# Reading the interface of a methyltransferase minibinder

The starting design is a 64-residue minibinder that rests a helix and a short strand against a methyltransferase from Acinetobacter ursingii, possibly a single domain of it.

Target: MRTDIEKAREQEAISLQYQEKANLDAKRQKRDGVVVTPTQVVDFQIRSTINQVWELYRRKPHEGIEWLDPFGGSGIYTARLLQIADLTQSQKYELSQNCVVAEINPIAAQICSNNLARVVQEETGVDGYVHVVCVDTFSIPPDVNLFKFPCVTPEVKVYEI

Starting design: NKEEEELEKLNNKTTHKIIHLLRELQETDDEKERKKIKKDIKKLVEEMEERGATPTIYLGFFFL

Predicted starting complex, target first:
């Protein structure tokens, strides 16, 4: 079983891979100093948000809460949510099925879908994936439900890493 | 059923407004403008809560 430090380092590496691919189209060039949000910052934000959800709704993360990452990148926020939440495997699976990640770049959306499917399997012990949508959220009709939008399916099982 | 569909459409429209404001928030450095955007987002979240919508949490924007 991998440690939390190893999981965090992997998510930073995947985020870096995404950022490097995004540089082909980026308005701002990044040299070797490609900026990746450290997992320490991501984790702090997630723990703070889980506390806020409890204070506002008296609910744990998996209990009737929809989680949306509208600018998802590699999926690092959703991955870390699943990895660090103090939940059972069954509760983490339930949480994962209430997450949506939107990403406009189809290559990035596939990276995200693959990443999150691996995280779901590792954290829950069962096969499953997170609802990742490849969409420009500003170009679709405003009454569209992103939680029901067609999903980018993962390739993780076919191309095990 | 028809009423449920109209409520869902309204909630989706509100969510889309929130997402647009979140993008503006990412692109705005002025603290006065950022505070206004956050206030507008909070108002829309409260509207959804008053309608009984399922709470939605926007990852990456945690201190609204």
């Amino acid at each position: 079983m991998r440690t939390d430090i190893e999981k965090a380092r992997e998510q930073e590496a995947i985020s870096l891979q995404y950022q490097e691919k995004a540089n082909l189209d980026a308005k701002r060039q990044k040299r070797d100093g490609v900026v990746v949000t450290p997992t320490q910052v991501v984790d702090f934000q997630i723990r703070s948000t889980i506390n806020q959800v409890w204070e506002l709704y008296r609910r744990k993360p998996h209990e009737g809460i929809e989680w949306l990452d509208p600018f998802g990148g590699s999926g690092i926020y959703t991955a870390r949510l699943l990895q660090i939440a103090d939940l059972t495997q069954s509760q983490k699976y339930e949480l994962s099925q209430n997450c949506v990640v939107a990403e406009i770049n189809p290559i990035a959306a596939q990276i995200c879908s693959n990443n999150l499917a691996r995280v779901v399997q590792e954290e829950t012990g069962v096969d499953g994936y997170v609802h990742v949508v490849c969409v420009d959220t500003f170009s679709i009709p405003p009454d569209v439900n992103l939680f029901k939008f067609p999903c980018v399916t993962p390739e993780v099982k076919v191309y095990e890493i | 059923n028809k009423e449920e569909e109209e409520l869902e459409k309204l909630n989706n429209k509100t969510t889309h407004k929130i997402i647009h404001l979140l993008r503006e928030l990412q692109e705005t450095d002025d603290e006065k403008e950022r505070k206004k955007i956050k206030k507008d987002i909070k108002k829309l979240v409260e509207e959804m809560e008053e309608r009984g919508a399922t709470p939605t949490i926007y990852l990456g924007f945690f201190f609204l």

The binder's first helix runs along target loop residues including Phe71, Phe138 and Pro142 to Asn145. Binder residues 55 to 59 pair with a target strand through backbone hydrogen bonds to Glu66 and Leu68, and the tail reaches target Gln45.

All structures and mutational effects here are computed, not measured. Every mutation is in the binder, and each mutant is compared with the parent, the best design so far.

## 1. Positions 55, 57 and 58

What do Pro55Tyr, Ile57Val and Tyr58Leu do to the strength of the complex?

Prediction: They weaken it greatly, and the parent stays. No reliable pose emerges. In the parent, Pro55 and Ile57 hydrogen-bond to the target strand's backbone while Tyr58 rests on target Leu68. Changing all three may unsettle this pairing.

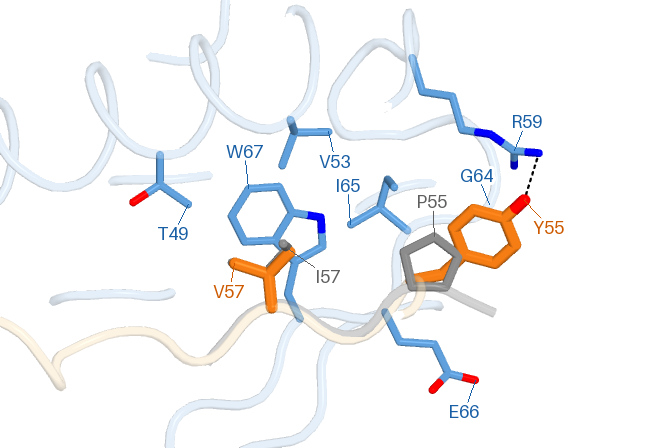
Ile57Val and Pro55Tyr near target Val53, Ile65 and Trp67, with old side chains gray, new ones orange and target residues blue. Only one of the repeated predictions is pictured each time, with dashes for its possible hydrogen bonds; the text counts only contacts that most of the models share.

## 2. Positions 26, 56, 60 and 62

What's the likely effect of Gln26Met, Thr56Ile, Gly60Pro and Phe62Tyr?

Prediction: Likely no real change, so none is kept. Met26 still touches target Phe71, and Ile56 exchanges target Glu66 for Phe147. Pro60 settles against target Tyr77, and Tyr62 adds target Ser48 and Thr49, but binder Phe61 loses target Pro70. Gains and losses may cancel.

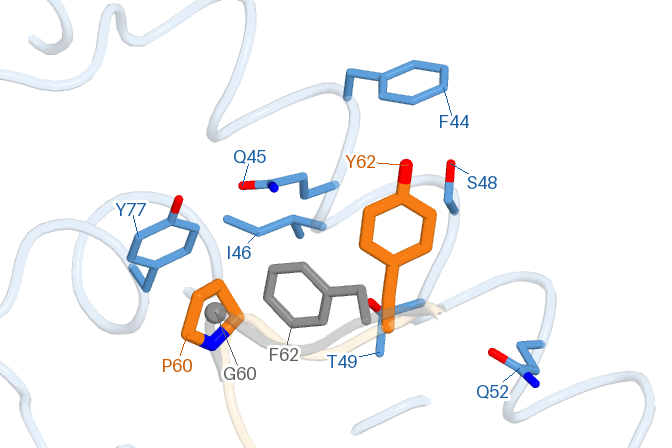
Phe62Tyr and Gly60Pro near target Gln45, Ser48, Thr49 and Tyr77.

## 3. Positions 56 and 62

Do Thr56Ile and Phe62Pro weaken binding?

Prediction: No, they strengthen it, and this mutant becomes the parent. The strand's position 56 gives up a hydrogen bond to target Glu66 for nonpolar contact with target Phe147. Pro62 keeps the contact with target Gln45 and may stiffen the tail. Ile56 also appeared in the neutral mutant 2, so it cannot take sole credit.

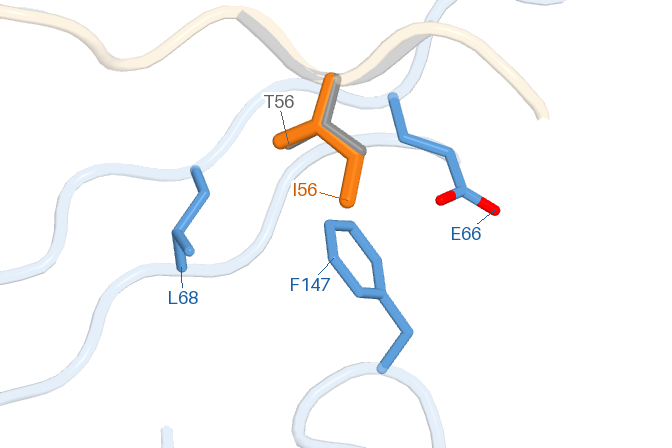
Thr56Ile with target Glu66, Leu68 and Phe147.

## 4. Positions 13, 59, 61 and 63

Do Lys13Pro, Leu59Val, Phe61Tyr and Phe63Pro strengthen or weaken the complex?

Prediction: They weaken it severely, leaving no dependable pose, and are dropped. Proline could disrupt the helix where Lys13 meets target Pro142, and valine may underfill Leu59's site among target Trp67, Tyr77 and Thr78. The parent's Phe61 and Phe63 also touch the target, so the blame cannot be placed.

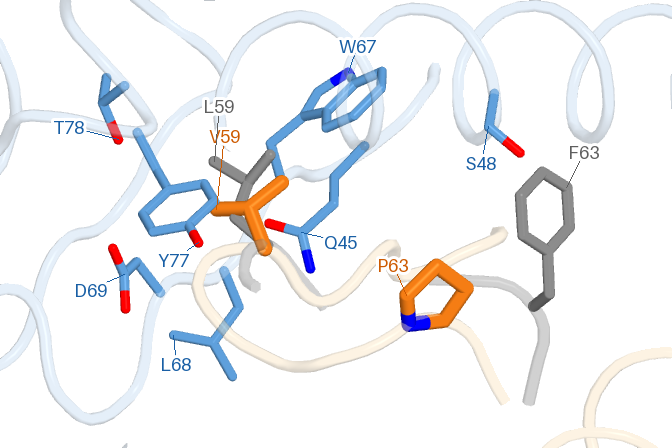
Leu59Val and Phe63Pro near target Ser48, Trp67, Tyr77 and Thr78.

## 5. Positions 49, 54 and 57

Should the mutant with Glu49Val, Thr54Arg and Ile57Leu be considered a gain-of-binding variant?

Prediction: No, it loses binding and is set aside. Val49, in the second helix, cannot keep glutamate's hydrogen bond to target Tyr57. Yet Arg54 forms a salt bridge with target Glu66, and Leu57 retains the strand pairing while adding target Thr49. The contacts do not clearly explain the loss.

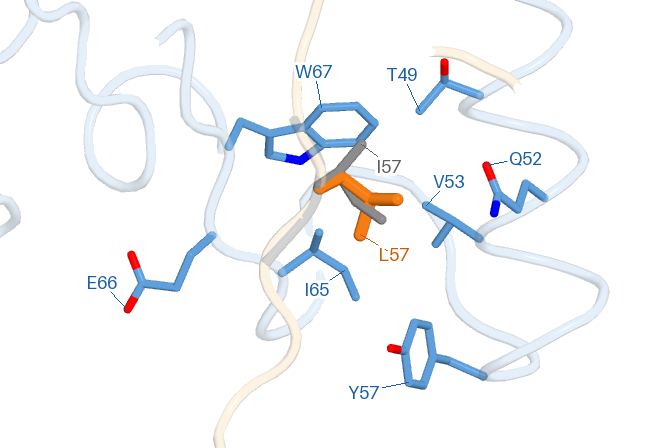
Ile57Leu among target Thr49, Val53, Ile65 and Trp67.

## 6. Positions 8, 16, 55 and 56

What do Glu8Lys, His16Asn, Pro55Glu and Ile56Val do to the strength of the complex?

Prediction: They weaken it greatly, and the parent stands. Lys8 replaces a salt bridge to target Lys148 with a like-charge encounter. Glu55 loses target Arg59 and Ile65, and the shorter Val56 loses target Phe147. New hydrogen bonds, from Asn16 to the target backbone and Glu55 to target Tyr57, apparently do not compensate.

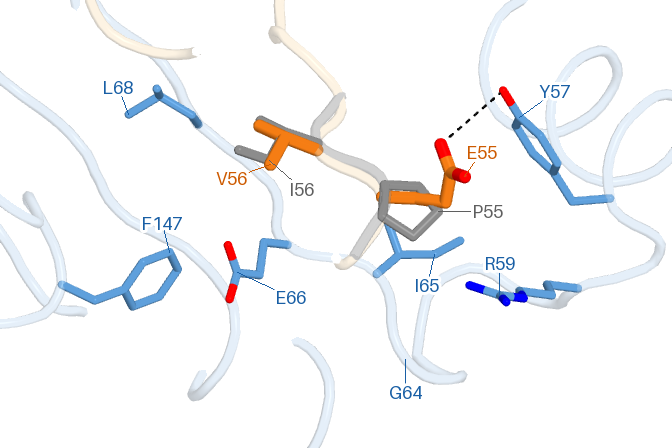
Pro55Glu and Ile56Val near target Tyr57, Ile65, Glu66 and Phe147.

## 7. Positions 16, 24, 31 and 45

What's the likely effect of His16Phe, Glu24Gln, Glu31Lys and Val45Ile?

Prediction: Likely a gain in binding, and all four carry forward. His16 touched target Pro142 and hydrogen-bonded to target Thr137's backbone. Phe16 nestles among target Thr137, Ile140, Pro142, Val144 and Leu146, a largely nonpolar patch suited to its ring. Binder His20 takes over the hydrogen bond, while Lys13 loses target Pro142. The other mutations make no lasting target contact, so Phe16 is the likeliest contributor, though it is not tested alone.

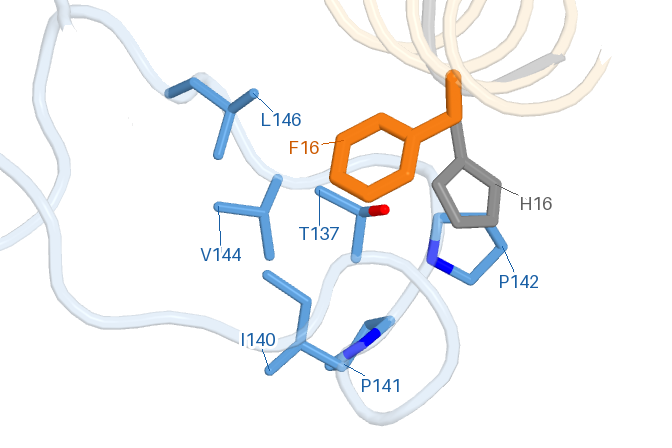
His16Phe among target Thr137, Ile140, Pro142, Val144 and Leu146.

## 8. Positions 12, 20 and 59

Do Asn12Met, His20Leu and Leu59Asn weaken binding?

Prediction: Yes, drastically, and they are discarded. The mutant has no trustworthy pose. Met12 and Leu20 cannot make the parent's side-chain hydrogen bonds to the backbone of target Asp143 and Thr137, and Asn59 brings a polar amide to the site beside target Trp67. Any of these could contribute.

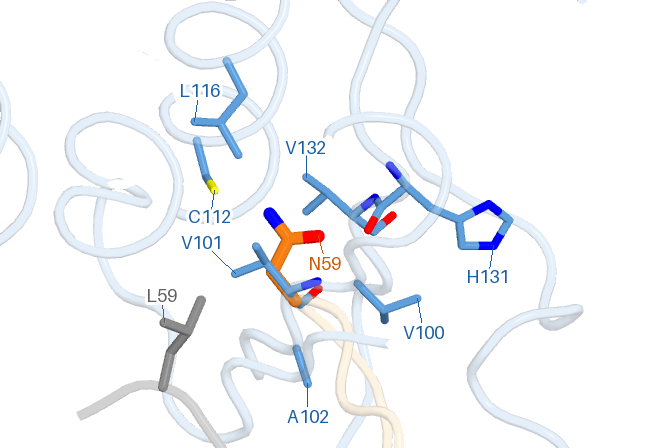
Leu59Asn, laid onto the earlier design's pose, with target Val100, Val101, Ala102 and Leu116 among the residues drawn.

## 9. Positions 1, 13 and 15

Do Asn1Gly, Lys13Ile and Thr15Val strengthen or weaken the complex?

Prediction: They do neither, and the parent is retained. Position 1 stays clear of the target, Ile13 touches target Asp143 as lysine did, and position 15 still only grazes target Leu68. The positive charge at 13 seems dispensable.

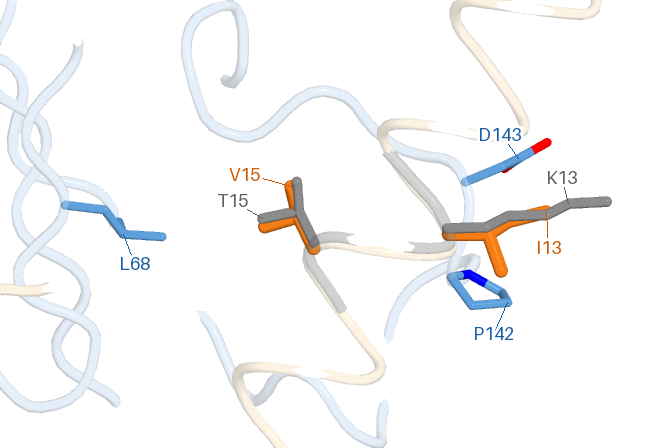
Lys13Ile and Thr15Val with target Leu68, Pro142 and Asp143.

## 10. Positions 49 and 63

Should the mutant with Glu49Gln and Phe63His be considered a gain-of-binding variant?

Prediction: No, binding is neutral, so it is not adopted. Gln49 preserves the hydrogen bond to target Tyr57 without a charge. In the tail, His63 merely brushes target Ser48 and Gln52, suggesting that Phe63's contact with Ser48 matters little.

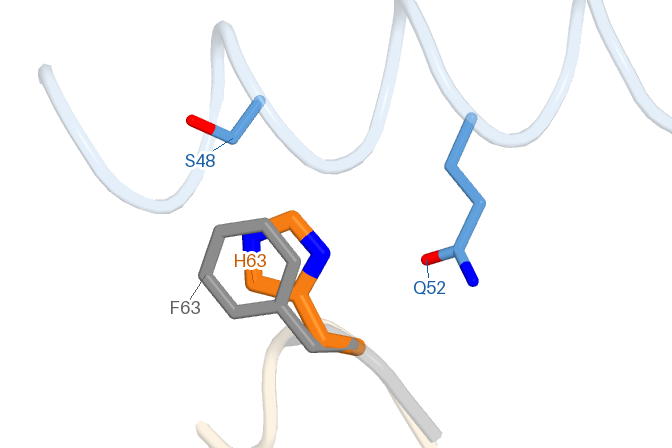
Phe63His beside target Ser48 and Gln52.

## 11. Positions 8 and 19

What do Glu8Asp and Ile19Ser do to the strength of the complex?

Prediction: They weaken it sharply, and neither is kept. Ile19 sits against target Leu68, Pro70, Phe71 and Thr137, and a small, polar serine probably leaves that surface poorly covered. The shorter Asp8 loses its bonds to target Asn145 and Lys148. Binder His20 also loses its hydrogen bond to target Thr137.

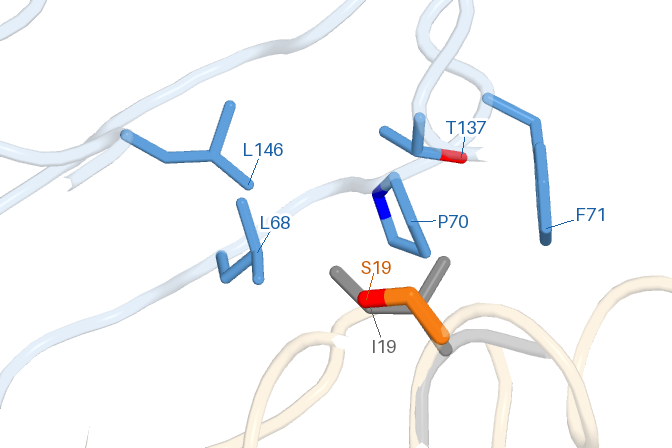
Ile19Ser facing target Leu68, Pro70, Phe71 and Thr137.

## 12. Positions 8, 22 and 23

What's the likely effect of Glu8Leu, Leu22Val and Arg23His?

Prediction: Likely a large loss in binding, so the parent remains. No pose can be assigned with confidence. Leucine cannot form Glu8's salt bridge, and shorter side chains at helix positions 22 and 23 may uncover target Phe71, which both touch in the parent.

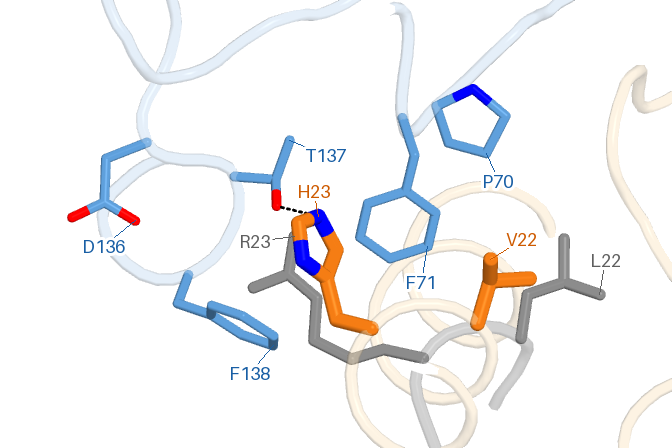
Arg23His and Leu22Val near target Phe71 and Phe138.

## 13. Positions 13, 15, 19 and 59

Do Lys13Asp, Thr15Val, Ile19Leu and Leu59Glu weaken binding?

Prediction: Yes, heavily, and none carries forward. The pose becomes too uncertain to read. Judging from the parent, Asp13 would face target Asp143, and Glu59 would put a charge between target Trp67 and Asp69, both plausibly unfavorable. Leu19 would also reshape the contact with target Phe71.

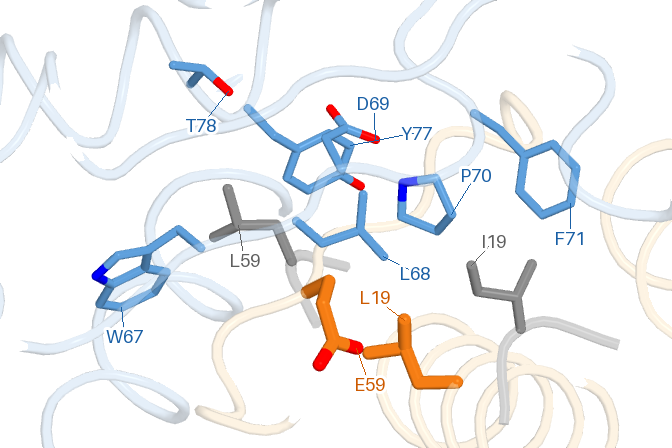
Leu59Glu and Ile19Leu near target Trp67, Asp69, Phe71 and Tyr77.

## 14. Positions 23, 59 and 64

Do Arg23Met, Leu59Ile and Leu64Met strengthen or weaken the complex?

Prediction: They weaken it and are left behind. Met23 keeps target Phe71 and Phe138, but Ile59 trades target Thr78 for Leu68, and Met64 loses a backbone hydrogen bond to target Gln52. Binder Ile19, Pro55 and Pro62 also shed contacts. Isoleucine's branching may seat the strand differently from leucine's.

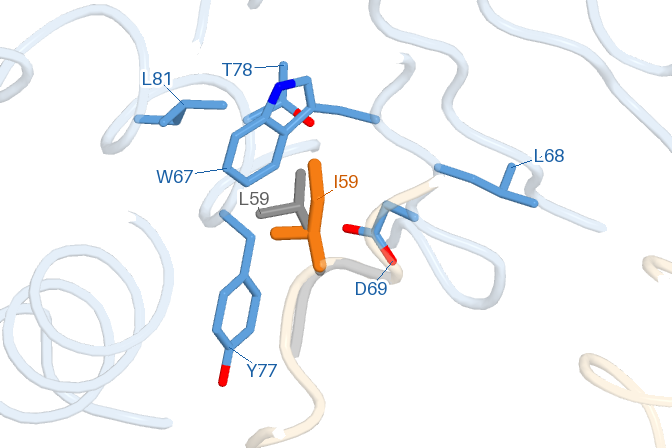
Leu59Ile among target Trp67, Leu68, Tyr77 and Thr78.

## 15. Positions 15, 42 and 48

Should the mutant with Thr15Val, Lys42Arg and Met48Arg be considered a gain-of-binding variant?

Prediction: Yes, it gains binding and becomes the parent. The contacts do not explain why. Val15 only grazes target Leu68, as threonine did, and was present in the neutral mutant 9. Positions 42 and 48, in the second helix, make no persistent target contact before or after, and binder Glu8 loses its hydrogen bond to target Asn145.

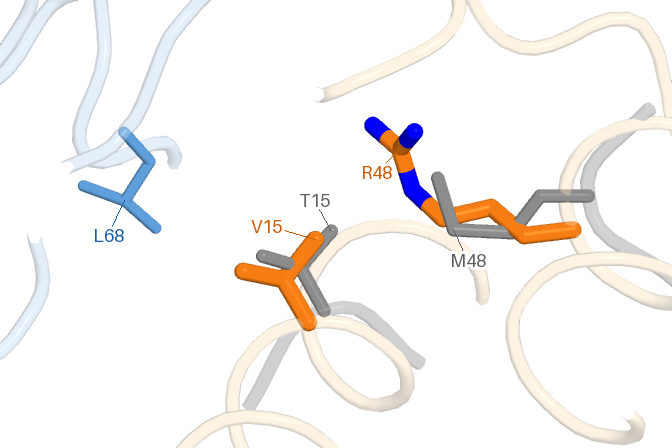
Thr15Val and Met48Arg, with target Leu68.

## 16. Positions 49, 57 and 63

What do Glu49Lys, Ile57Lys and Phe63Leu do to the strength of the complex?

Prediction: Nothing notable, so the parent is unchanged. Lys57 keeps the strand pairing and its contact with target Val53 and Trp67, and hydrogen-bonds to target Gln52. Its long hydrocarbon stem may stand in for isoleucine. Lys49 gives up the hydrogen bond to target Tyr57, and Leu63 leaves target Ser48, without evident net cost.

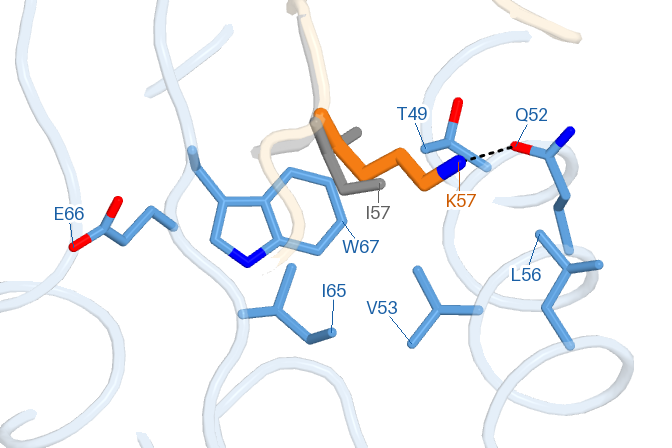
Ile57Lys among target Thr49, Gln52, Val53 and Trp67.

## 17. Positions 22, 26, 58 and 60

What's the likely effect of Leu22Val, Gln26Glu, Tyr58Trp and Gly60Asp?

Prediction: Likely a loss in binding, and the mutant is dropped. Asp60 comes close to target Asp69, inviting repulsion. Val22 still touches target Phe71, but Glu26 scarcely does and binder Ile19 loses it. Trp58's added contact with target Pro70 apparently cannot offset these changes.

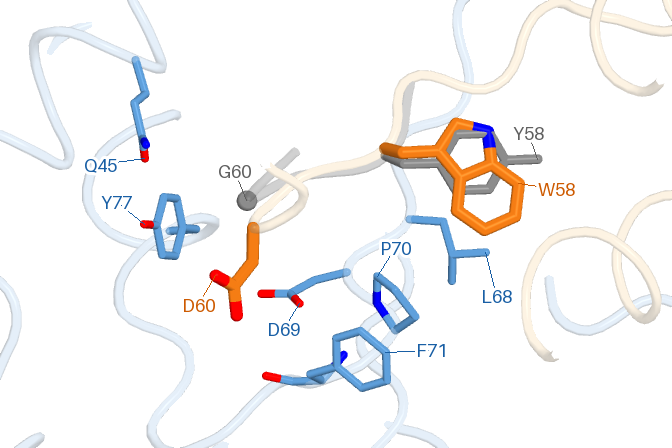
Gly60Asp and Tyr58Trp near target Leu68, Asp69, Pro70 and Tyr77.

## 18. Positions 58 and 60

Do Tyr58Phe and Gly60Pro weaken binding?

Prediction: No, binding looks unaffected, and the parent stays. Phe58 rests on target Leu68 as tyrosine did, so the hydroxyl seems unnecessary. Pro60 meets target Tyr77 and binder Arg48 forms a salt bridge with target Glu66, but binder Leu59, Phe61 and Pro62 each lose contact elsewhere.

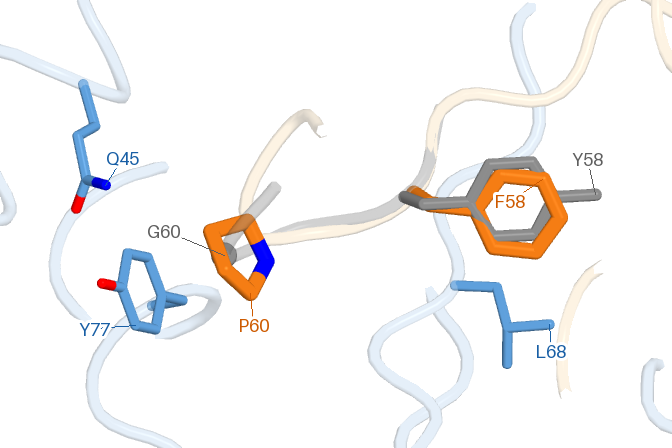
Gly60Pro and Tyr58Phe with target Gln45, Leu68 and Tyr77.

## What this target wants

The best design is mutant 15, which also carries the mutations of mutants 3 and 7. It is predicted to bind far better than the starting design, with a confidently modelled interface.

Final design: NKEEEELEKLNNKTVFKIIHLLRQLQETDDKKERKKIKKDIRKLIEEREERGATPIIYLGFPFL

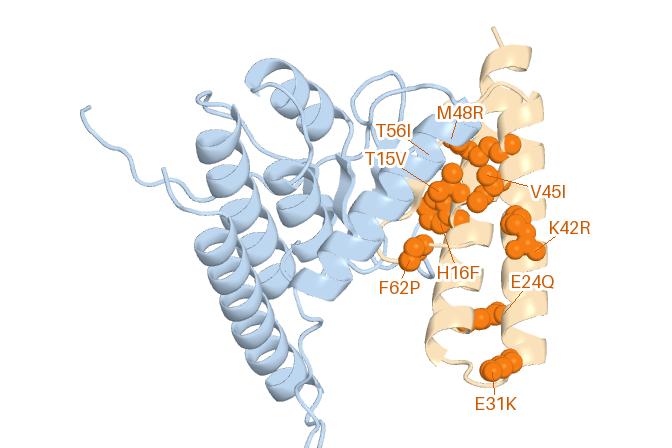
The final complex, with the target pale blue, the binder pale orange and side chains that differ from the start as orange spheres.

The predictions favor a largely nonpolar helix face, with binder Phe16 in the patch around target Ile140, Val144 and Leu146, and Ile19 and Leu22 against target Phe71. Alongside, binder Asn12 and His20 supply hydrogen bonds to the target backbone.

They also favor keeping the strand paired with target Glu66 and Leu68, with Pro55 leading in, Ile56 on target Phe147, an aromatic ring at 58 and Pro62 in the tail. Binder position 57 accommodates isoleucine or lysine. Leu59, beside target Trp67 and Tyr77, looks worth preserving, since every mutant replacing it loses predicted binding. The same holds for binder Glu8, Ile19, Leu22, Arg23 and Pro55, although none is changed alone. Binder positions 13, 49 and 63 allow more variety.

The predictions argue against proline within the first helix, small or polar replacements at 19 and 59, and like charges placed beside target Asp69, Asp143 or Lys148.